# Minibinder variants against holo-[acyl-carrier-protein] synthase

The target is bacterial holo-[acyl-carrier-protein] synthase.

Target sequence: MRVIGIGTDIVAVHRIEASLTRHGEGFARRILHPDEWDGFRDSPAPAAFLAKRFAAKEAAAKALGVGIGARMSLQDACVDHDPHGRPLLRLEGRGQETAQALGVKETQISLSDERDYALAFVVMSG

Starting binder sequence: GDIDIDIDFSVIFDDDDGNDKEQLREIKKGLKEIEKILDKLEKKAIKKGRKRLARWARNTKKMLRRMIRQIEDEINQ

Predicted starting complex, target first:
Amino acid sequence: MRVIGIGTDIVAVHRIEASLTRHGEGFARRILHPDEWDGFRDSPAPAAFLAKRFAAKEAAAKALGVGIGARMSLQDACVDHDPHGRPLLRLEGRGQETAQALGVKETQISLSDERDYALAFVVMSG
Amino acid sequence: GDIDIDIDFSVIFDDDDGNDKEQLREIKKGLKEIEKILDKLEKKAIKKGRKRLARWARNTKKMLRRMIRQIEDEINQ
């Protein structure tokens, strides 16, 4: 196993809730991959949903050694789940190109189910 | 919230034309430090009745232990 990068992030759910209240769904659109929109819209806890996606994507950017920007946007990443409900991280667009250039072949993610905080832990490996 | 969580960790490894085993030992040390932080977090979460946070910390430690074992096997080849 060759570890390329590791990233972590923690996001307070109440800070996401405040931003969502202040800026509306436009804030959510800047965070979410298009495939995540239906899950957000249907979520009984939209701030917690967003916080988890934000934390996962920030941790992924850290694991790639980049900031959120030209080399990876928040919308480049999508959090999927396997049949057992475990989170999976999928990169597309510039984020995928960045990961491929670094030799990333596998992404592992741990994502919290915690009321007050979203915690993410991402490992990129070749 | 009522638990002060101080987890902020990132590390990047360049393509290595040097000693792969030395780099693996550095990765292992980093993962063990994160494991210690998660152990403290799990204990605090249990004490405060935050069962979901405790479970997350425990499960993440299990993932780290598997990675550490894989790294140890690679070092010993």
């Amino acid at each position: 196993m060759r570890v390329i990068g590791i990233g972590t992030d923690i996001v307070a759910v109440h800070r996401i809730e405040a931003s969502l209240t202040r800026h509306g769904e436009g804030f959510a659109r800047r965070i979410l991959h298009p495939d995540e929109w239906d899950g957000f819209r249907d979520s009984p806890a939209p701030a917690a949903f967003l916080a988890k996606r934000f934390a996962a994507k920030e941790a992924a950017a850290k694991a790639l050694g980049v900031g959120i920007g030209a080399r990876m946007s928040l919308q480049d990443a999508c959090v999927d789940h396997d049949p057992h409900g475990r989170p999976l991280l999928r990169l597309e667009g510039r984020g995928q190109e960045t990961a491929q250039a670094l030799g990333v072949k596998e992404t592992q993610i741990s994502l919290s189910d915690e009321r007050d905080y979203a915690l993410a832990f991402v490992v990129m490996s070749g | 919230g009522d638990i002060d969580i101080d987890i902020d960790f990132s590390v990047i490894f360049d393509d290595d034309d040097g000693n792969d085993k030395e780099q693996l030992r550095e990765i292992k040390k980093g993962l063990k430090e994160i494991e210690k932080i998660l152990d403290k977090l799990e204990k605090k979460a249990i004490k405060k009745g935050r069962k979901r946070l405790a479970r997350w910390a425990r499960n993440t430690k299990k993932m780290l232990r598997r990675m550490i074992r894989q790294i140890e096997d690679e070092i010993n080849q």

All structures and binding effects described here are computed predictions, not measurements.

## 1. Ile34 to Tyr

Ile34, in the binder's first helix, rests against target Phe121. Mutating it to Tyr is predicted to leave binding about the same, so the starting design stays.

The tyrosine keeps the Phe121 contact and also reaches target Thr8, while binder Met63 picks up target Gln108. There seems to be room for a ring here, but no clear benefit from filling it.

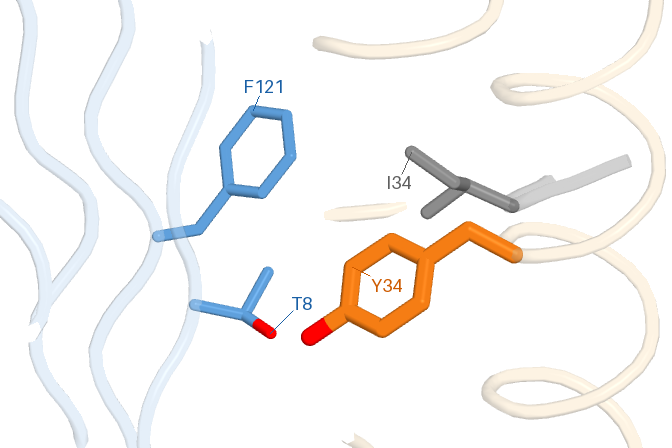
Binder Ile34 to Tyr beside target Thr8 and Phe121, with the old side chain in gray, the new one in orange and target residues in blue. Throughout, dashed lines are the polar contacts of just the one model drawn; the text follows the consensus of the predictions, so the two can differ.

## 2. Thr60 to Phe

In the binder's second helix, Thr60 hydrogen-bonds to target Ser110 and touches Phe121. With Phe in its place, predicted binding is essentially unchanged, and the mutation is not kept.

The ring lies against both target residues but cannot make the hydrogen bond. Binder Trp56 also trades its bond to target Ser110 for one to the backbone of Leu111. Added nonpolar surface may roughly offset the lost polar contact.

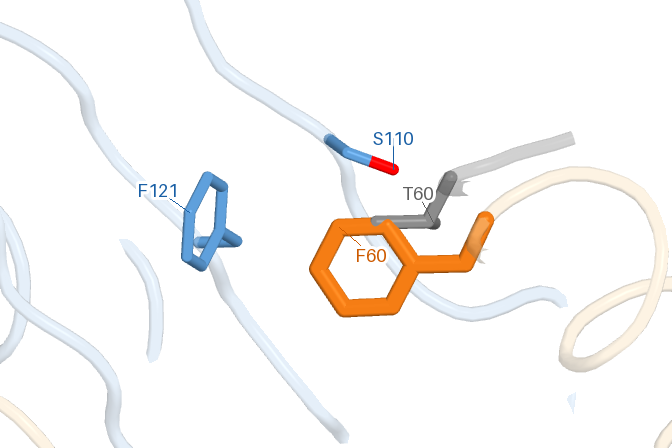
Binder Thr60 to Phe, with target Ser110 and Phe121.

## 3. Leu53 to Phe

Binder Leu53, also in the second helix, contacts target Glu114 and Leu119. Changing it to Phe makes no appreciable difference to predicted binding, and Leu stays.

Phenylalanine meets the same partners, with some reshuffling of contacts elsewhere. Either hydrophobic side chain appears able to cover this patch.

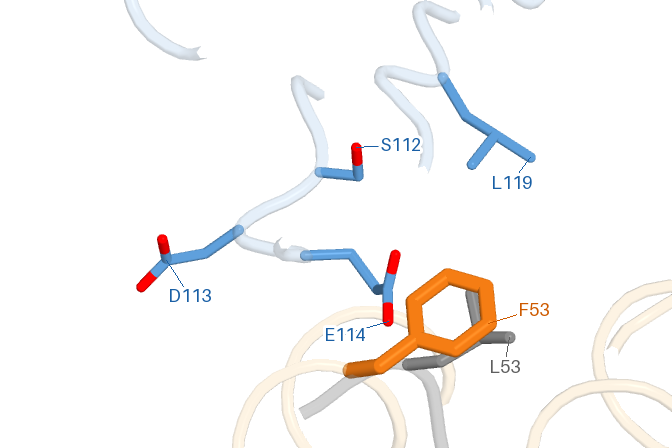
Binder Leu53 to Phe near target Ser112, Asp113, Glu114 and Leu119.

## 4. Trp56 to Leu

Trp56, on the binder's second helix, hydrogen-bonds to target Ser110 and lies against Ser112 and Leu119. Its mutation to Leu is predicted to weaken binding and is dropped.

The variant cannot be placed reliably on the target, so its contacts are unknown. Leucine lacks both the broad face and the NH donor of the indole ring, and either loss could matter.

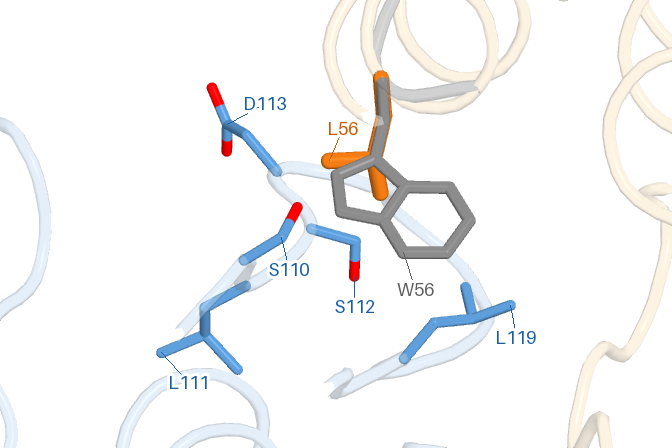
Binder Trp56 to Leu, overlaid on the earlier design's pose, with target Ser110 through Asp113 and Leu119.

## 5. Met67 to Gln

Farther along the binder's second helix, Met67 touches target Val123. Replacing it with Gln is predicted to strengthen binding, and this variant becomes the best design so far.

Gln67 forms a hydrogen bond with target Gln108. Elsewhere, binder Ile7 gains a backbone hydrogen bond to target Thr8 and a contact with Leu119, though a few other packing contacts lapse. An amide may suit this partly polar patch better than methionine does, but the more distant adjustments could also contribute.

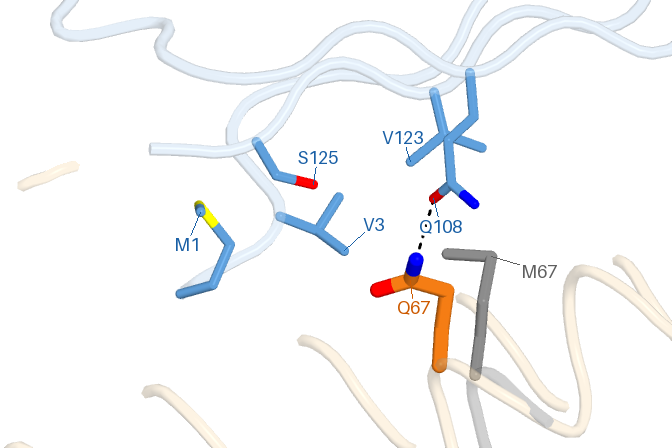
Binder Met67 to Gln among target Met1, Val3, Gln108, Val123 and Ser125.

## 6. Ile34 to Leu

In the design carrying Gln67, binder Ile34 touches target Ile6 and Phe121. Binding is predicted to weaken when it becomes Leu, so the variant is set aside.

No dependable bound structure emerges to explain the result. The two side chains have the same size but branch at different carbons, which suggests a problem of shape in these surroundings.

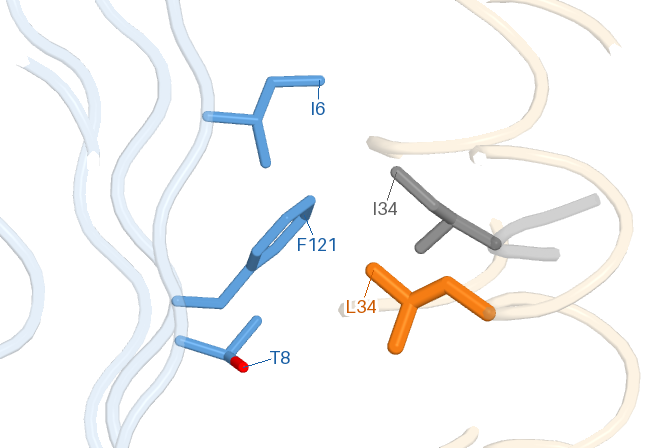
Binder Ile34 to Leu, with target Ile6, Thr8 and Phe121.

## 7. Arg50 to Pro

Arg50, in the loop between the binder's helices, forms salt bridges with target Glu114 and Asp116. Proline here is predicted to weaken binding greatly, and Arg is retained.

The binder's position on the target becomes uncertain. Proline has no positive charge to offer the acidic target loop, and it also restricts the backbone, so lost attraction and a distorted turn are both plausible causes.

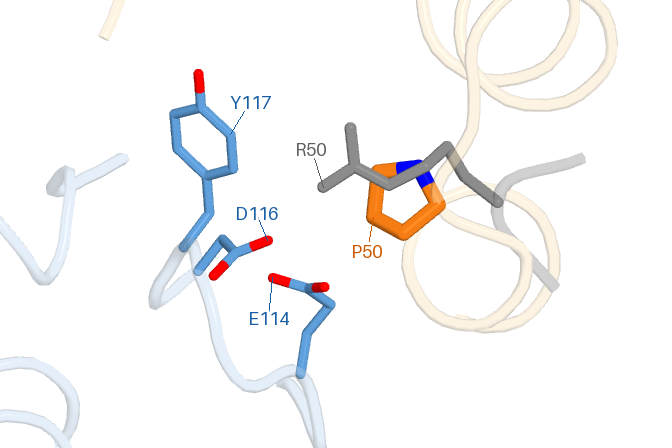
Binder Arg50 to Pro near target Glu114, Asp116 and Tyr117.

## 8. Ile34 to Leu and Leu64 to Val

This variant pairs Ile34 to Leu in the binder's first helix with Leu64 to Val in its second. Both original residues touch target Phe121, and Ile34 also touches target Ile6. Together the mutations are predicted to strengthen binding greatly, and both join Gln67 in the best design so far.

Leu34 and Val64 each still meet Phe121, although Leu34 does not reach Ile6. Contacts also shift along the binder's N-terminal loop. Leu34 alone is unfavorable in variant 6, so the smaller valine may give it room to settle beside the same target ring. Val64 is not tested without Leu34, leaving open whether it would help alone.

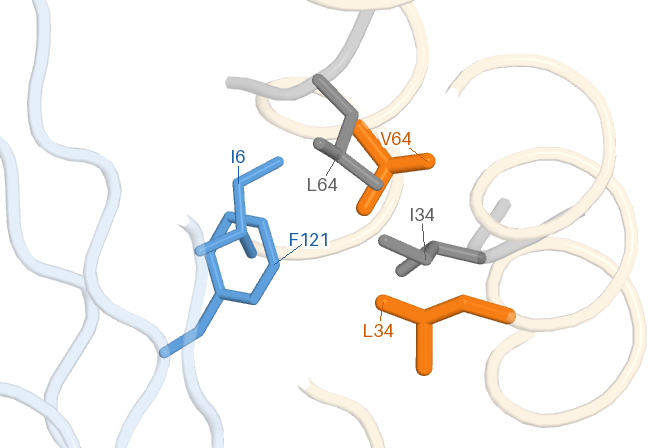
Binder Ile34 to Leu and Leu64 to Val, with target Ile6 and Phe121.

## 9. Trp56 to Thr

Binder Trp56 now lies across target Ser110, Leu111, Ser112, Leu119 and Ala120, with hydrogen bonds to the Ser110 side chain and the backbones of Ser110 and Leu119. Mutation to Thr is predicted to weaken binding severely, so Trp stays.

As with Leu at this position, the modelled complex is too uncertain to read. Threonine can hydrogen-bond, but it is probably much too short to span the target strands that the indole covers.

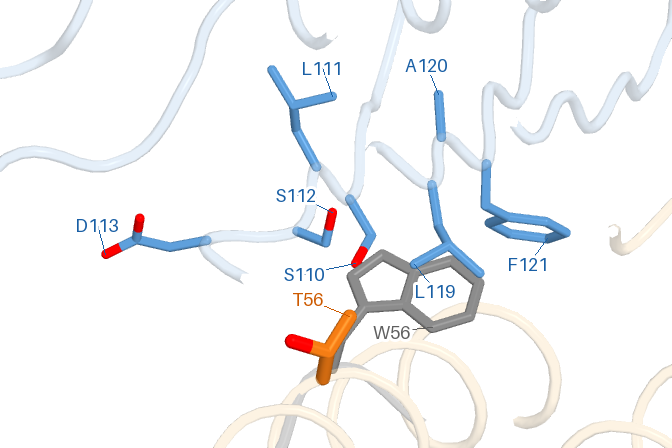
Binder Trp56 to Thr, superimposed on the earlier design's pose, with target Ser110 through Asp113 and Leu119 through Phe121.

## 10. Ile27 to Asn

Ile27, in the binder's first helix, only grazes target Val3. Putting Asn there is predicted to weaken binding sharply, and the mutation is discarded.

Asn27 has no lasting contact with the target. Target Arg2 loses its contact with binder Phe13 and its salt bridge with binder Asp20, although binder Phe9, Ser10 and Phe13 gain other contacts. Isoleucine may help hold this part of the binder together, a job poorly suited to a polar residue with little tendency to form helices.

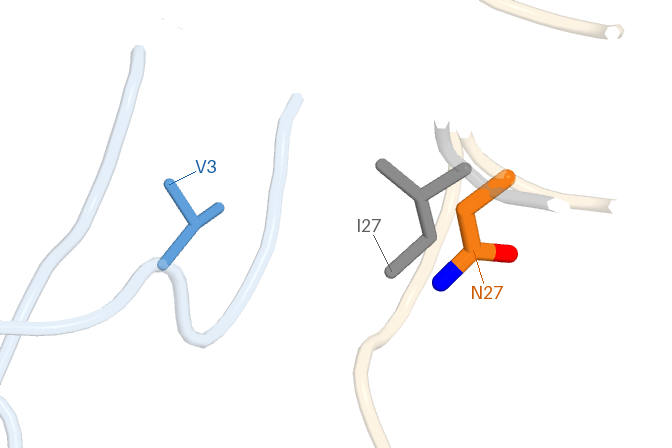
Binder Ile27 to Asn beside target Val3.

## 11. Asp2 to Gly

Asp2, in the binder's N-terminal loop, sits near target Asp116, which is also negatively charged. The change to Gly is predicted to weaken binding greatly and is not carried forward.

Gly2 holds no persistent target contact. Binder Arg52 loses target Glu114, and binder Trp56 loses its bond to the backbone of target Leu119. Removing a repulsion would ordinarily help, so the local contacts do not explain the result. Extra flexibility from glycine is one possibility.

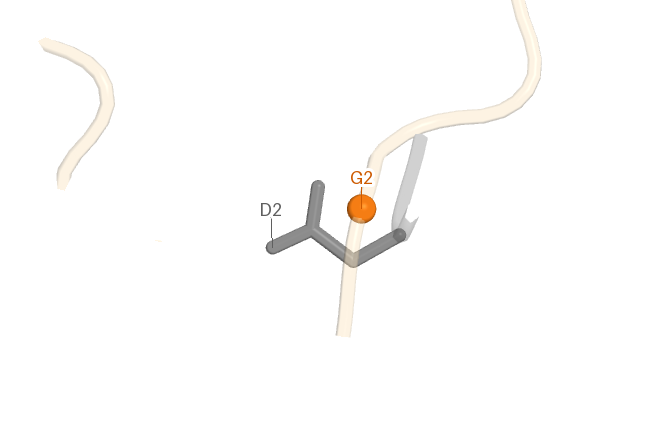
Binder Asp2 to Gly, with no target residue near enough to be shown.

## 12. Ile3 to Leu

Next along that loop, binder Ile3 brushes target Tyr117. The Leu variant is predicted to weaken binding, leaving the best design so far unchanged.

Leu3 sits more fully against Tyr117, but binder Arg52 and Trp56 lose the same contacts as in variant 11. Closer packing at the tip of the loop may come at the expense of the fit nearby.

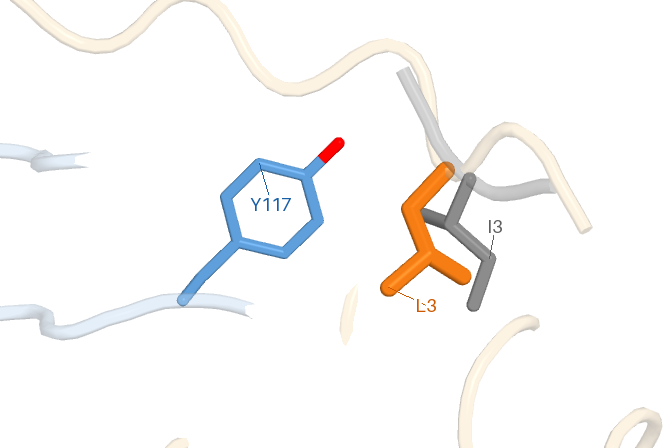
Binder Ile3 to Leu beside target Tyr117.

## 13. Gln67 to Ala and Glu74 to Leu

Both mutations fall in the binder's second helix. Gln67, which at this stage rests on target Val123, becomes Ala, and Glu74, which lies against target Arg2 in a salt bridge, becomes Leu. The pair is predicted to weaken binding, and neither is kept.

Ala67 makes only glancing contact with target Val3 and Ile6. Leu74 still touches Arg2 but cannot pair with its charge, and the bridge from binder Asp20 to Arg2 disappears too. Lost charge pairing and the shorter side chain at 67 could each be responsible.

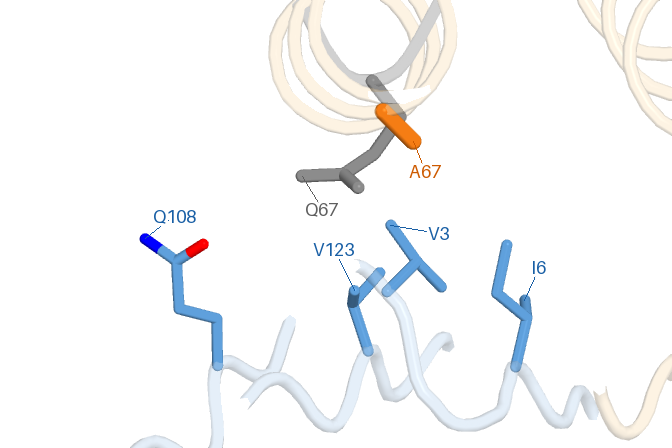
Binder Gln67 to Ala, with target Val3, Ile6, Gln108 and Val123.

## 14. Ile3 to Phe

Binder Ile3, in light contact with target Tyr117, is changed this time to Phe. A large weakening of binding is predicted, and Ile remains.

The ring also only skims Tyr117. Binder Ile5 loses target Leu119, and the Arg52 and Trp56 losses seen with Leu3 recur. Taken together, the two substitutions suggest that the β-branched isoleucine helps set the shape of this loop.

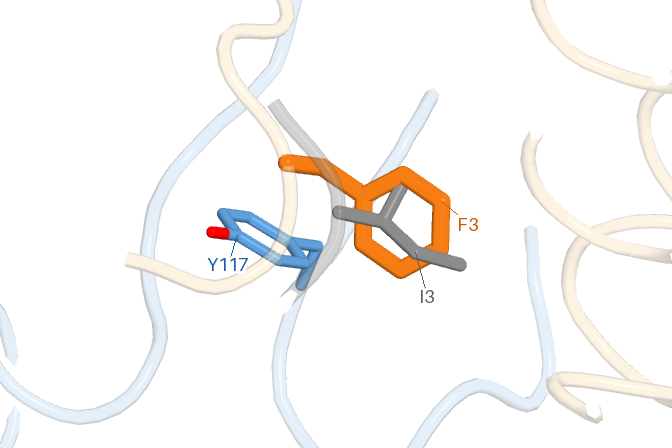
Binder Ile3 to Phe beside target Tyr117.

## 15. Ile5 to Trp and Gln67 to Ile

Binder Ile5 nestles among target Ile10, Tyr117 and Leu119 from the N-terminal loop, while binder Gln67 touches target Val123. Mutating them to Trp and Ile, respectively, is predicted to weaken binding by a wide margin. Both mutations are dropped.

Trp5 keeps Ile10 and Tyr117 but loses Leu119, and Ile67 meets target Met1 as well as Val123. Binder Ile7 and Val11 lose their packing against target Thr8 and Ile6, respectively. The bulky indole may displace the adjoining strand, but the effects of the two mutations cannot be separated.

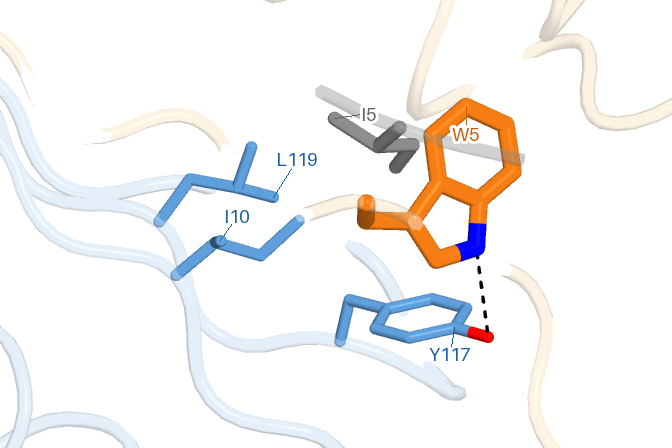
Binder Ile5 to Trp, with target Ile10, Tyr117 and Leu119.

## 16. Ile37 to Lys

Ile37, in the binder's first helix, makes no consistent contact with the target. Lys at this position is predicted to strengthen binding, and the variant becomes the best design so far.

Lys37 does not engage the target either. Binder Ile7 regains its backbone hydrogen bond to target Thr8 and its contact with Leu119, while binder Leu53 loses target Glu114. The effect is presumably indirect, perhaps because lysine suits a helix and tolerates solvent better than isoleucine.

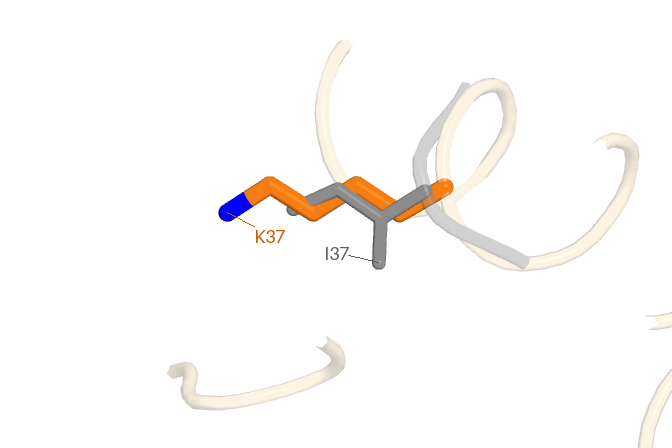
Binder Ile37 to Lys, with no target residue close enough to appear.

## 17. Phe13 to Met

Just past the binder's strand, Phe13 touches target Arg2 and Ile4 and shares a backbone hydrogen bond with Ile4. Predicted binding holds about level with Met, so Phe is kept.

Met13 preserves the packing and hydrogen bond with Ile4 and touches target Val3 in place of Arg2. The backbone pairing needs no aromatic ring, which may explain the tolerance.

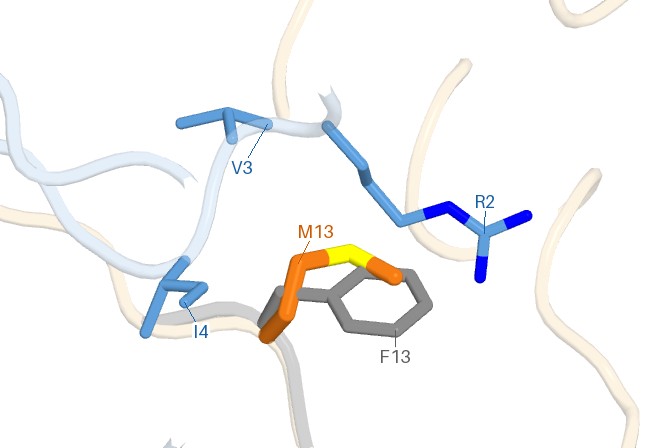
Binder Phe13 to Met alongside target Arg2, Val3 and Ile4.

## The final design and what the target favors

The best design overall is variant 16, which carries Ile34 to Leu, Ile37 to Lys, Leu64 to Val and Met67 to Gln. It is predicted to bind much more strongly than the starting design, and its interface is modelled with confidence.

Final binder sequence: GDIDIDIDFSVIFDDDDGNDKEQLREIKKGLKELEKKLDKLEKKAIKKGRKRLARWARNTKKMVRRQIRQIEDEINQ

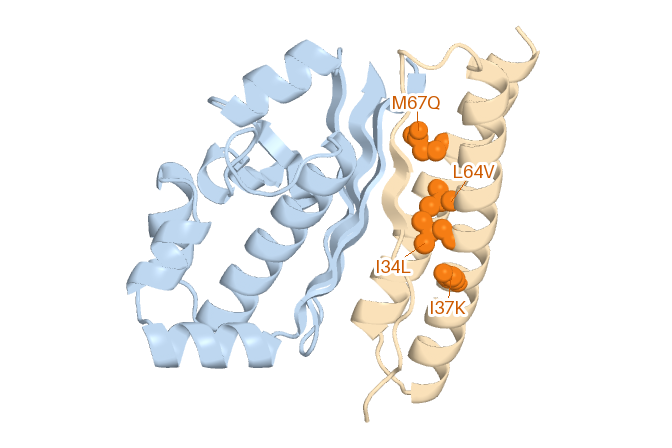
The whole final complex, with the target in pale blue, the binder in pale orange and side chains that differ from the start as orange spheres.

The predictions favor a binder that extends the target's sheet and covers its face with helices. Binder Phe9, Val11 and Phe13 pair through their backbones with target Thr8, Ile6 and Ile4, respectively. Position 56 favors Trp, whose broad ring spans the strands around target Ser110 and Leu119 while offering a hydrogen bond. Around target Phe121, the combination of shapes seems to matter more than bulk: binder Leu34 is favored together with Val64, whereas aromatic rings at 34 or 60 bring no clear gain. Binder positions 13 and 53 each accept another hydrophobic side chain.

At the edges, the favored design matches the target's charges. Binder Arg50 and Arg52 face the acidic target loop containing Asp113, Glu114 and Asp116, and binder Asp20 and Glu74 pair with target Arg2. Gln is preferred to Met at binder position 67, and Lys to Ile at 37, away from the interface.

The predictions argue against shrinking binder Trp56, putting proline at 50, or introducing Leu34 while the binder retains Leu64. Trp5 with Ile67, and Ala67 with Leu74, are disfavored as pairs. They also favor keeping binder Asp2, Ile3 and Ile27: these residues have little direct contact with the target, yet every replacement tried is predicted to weaken binding.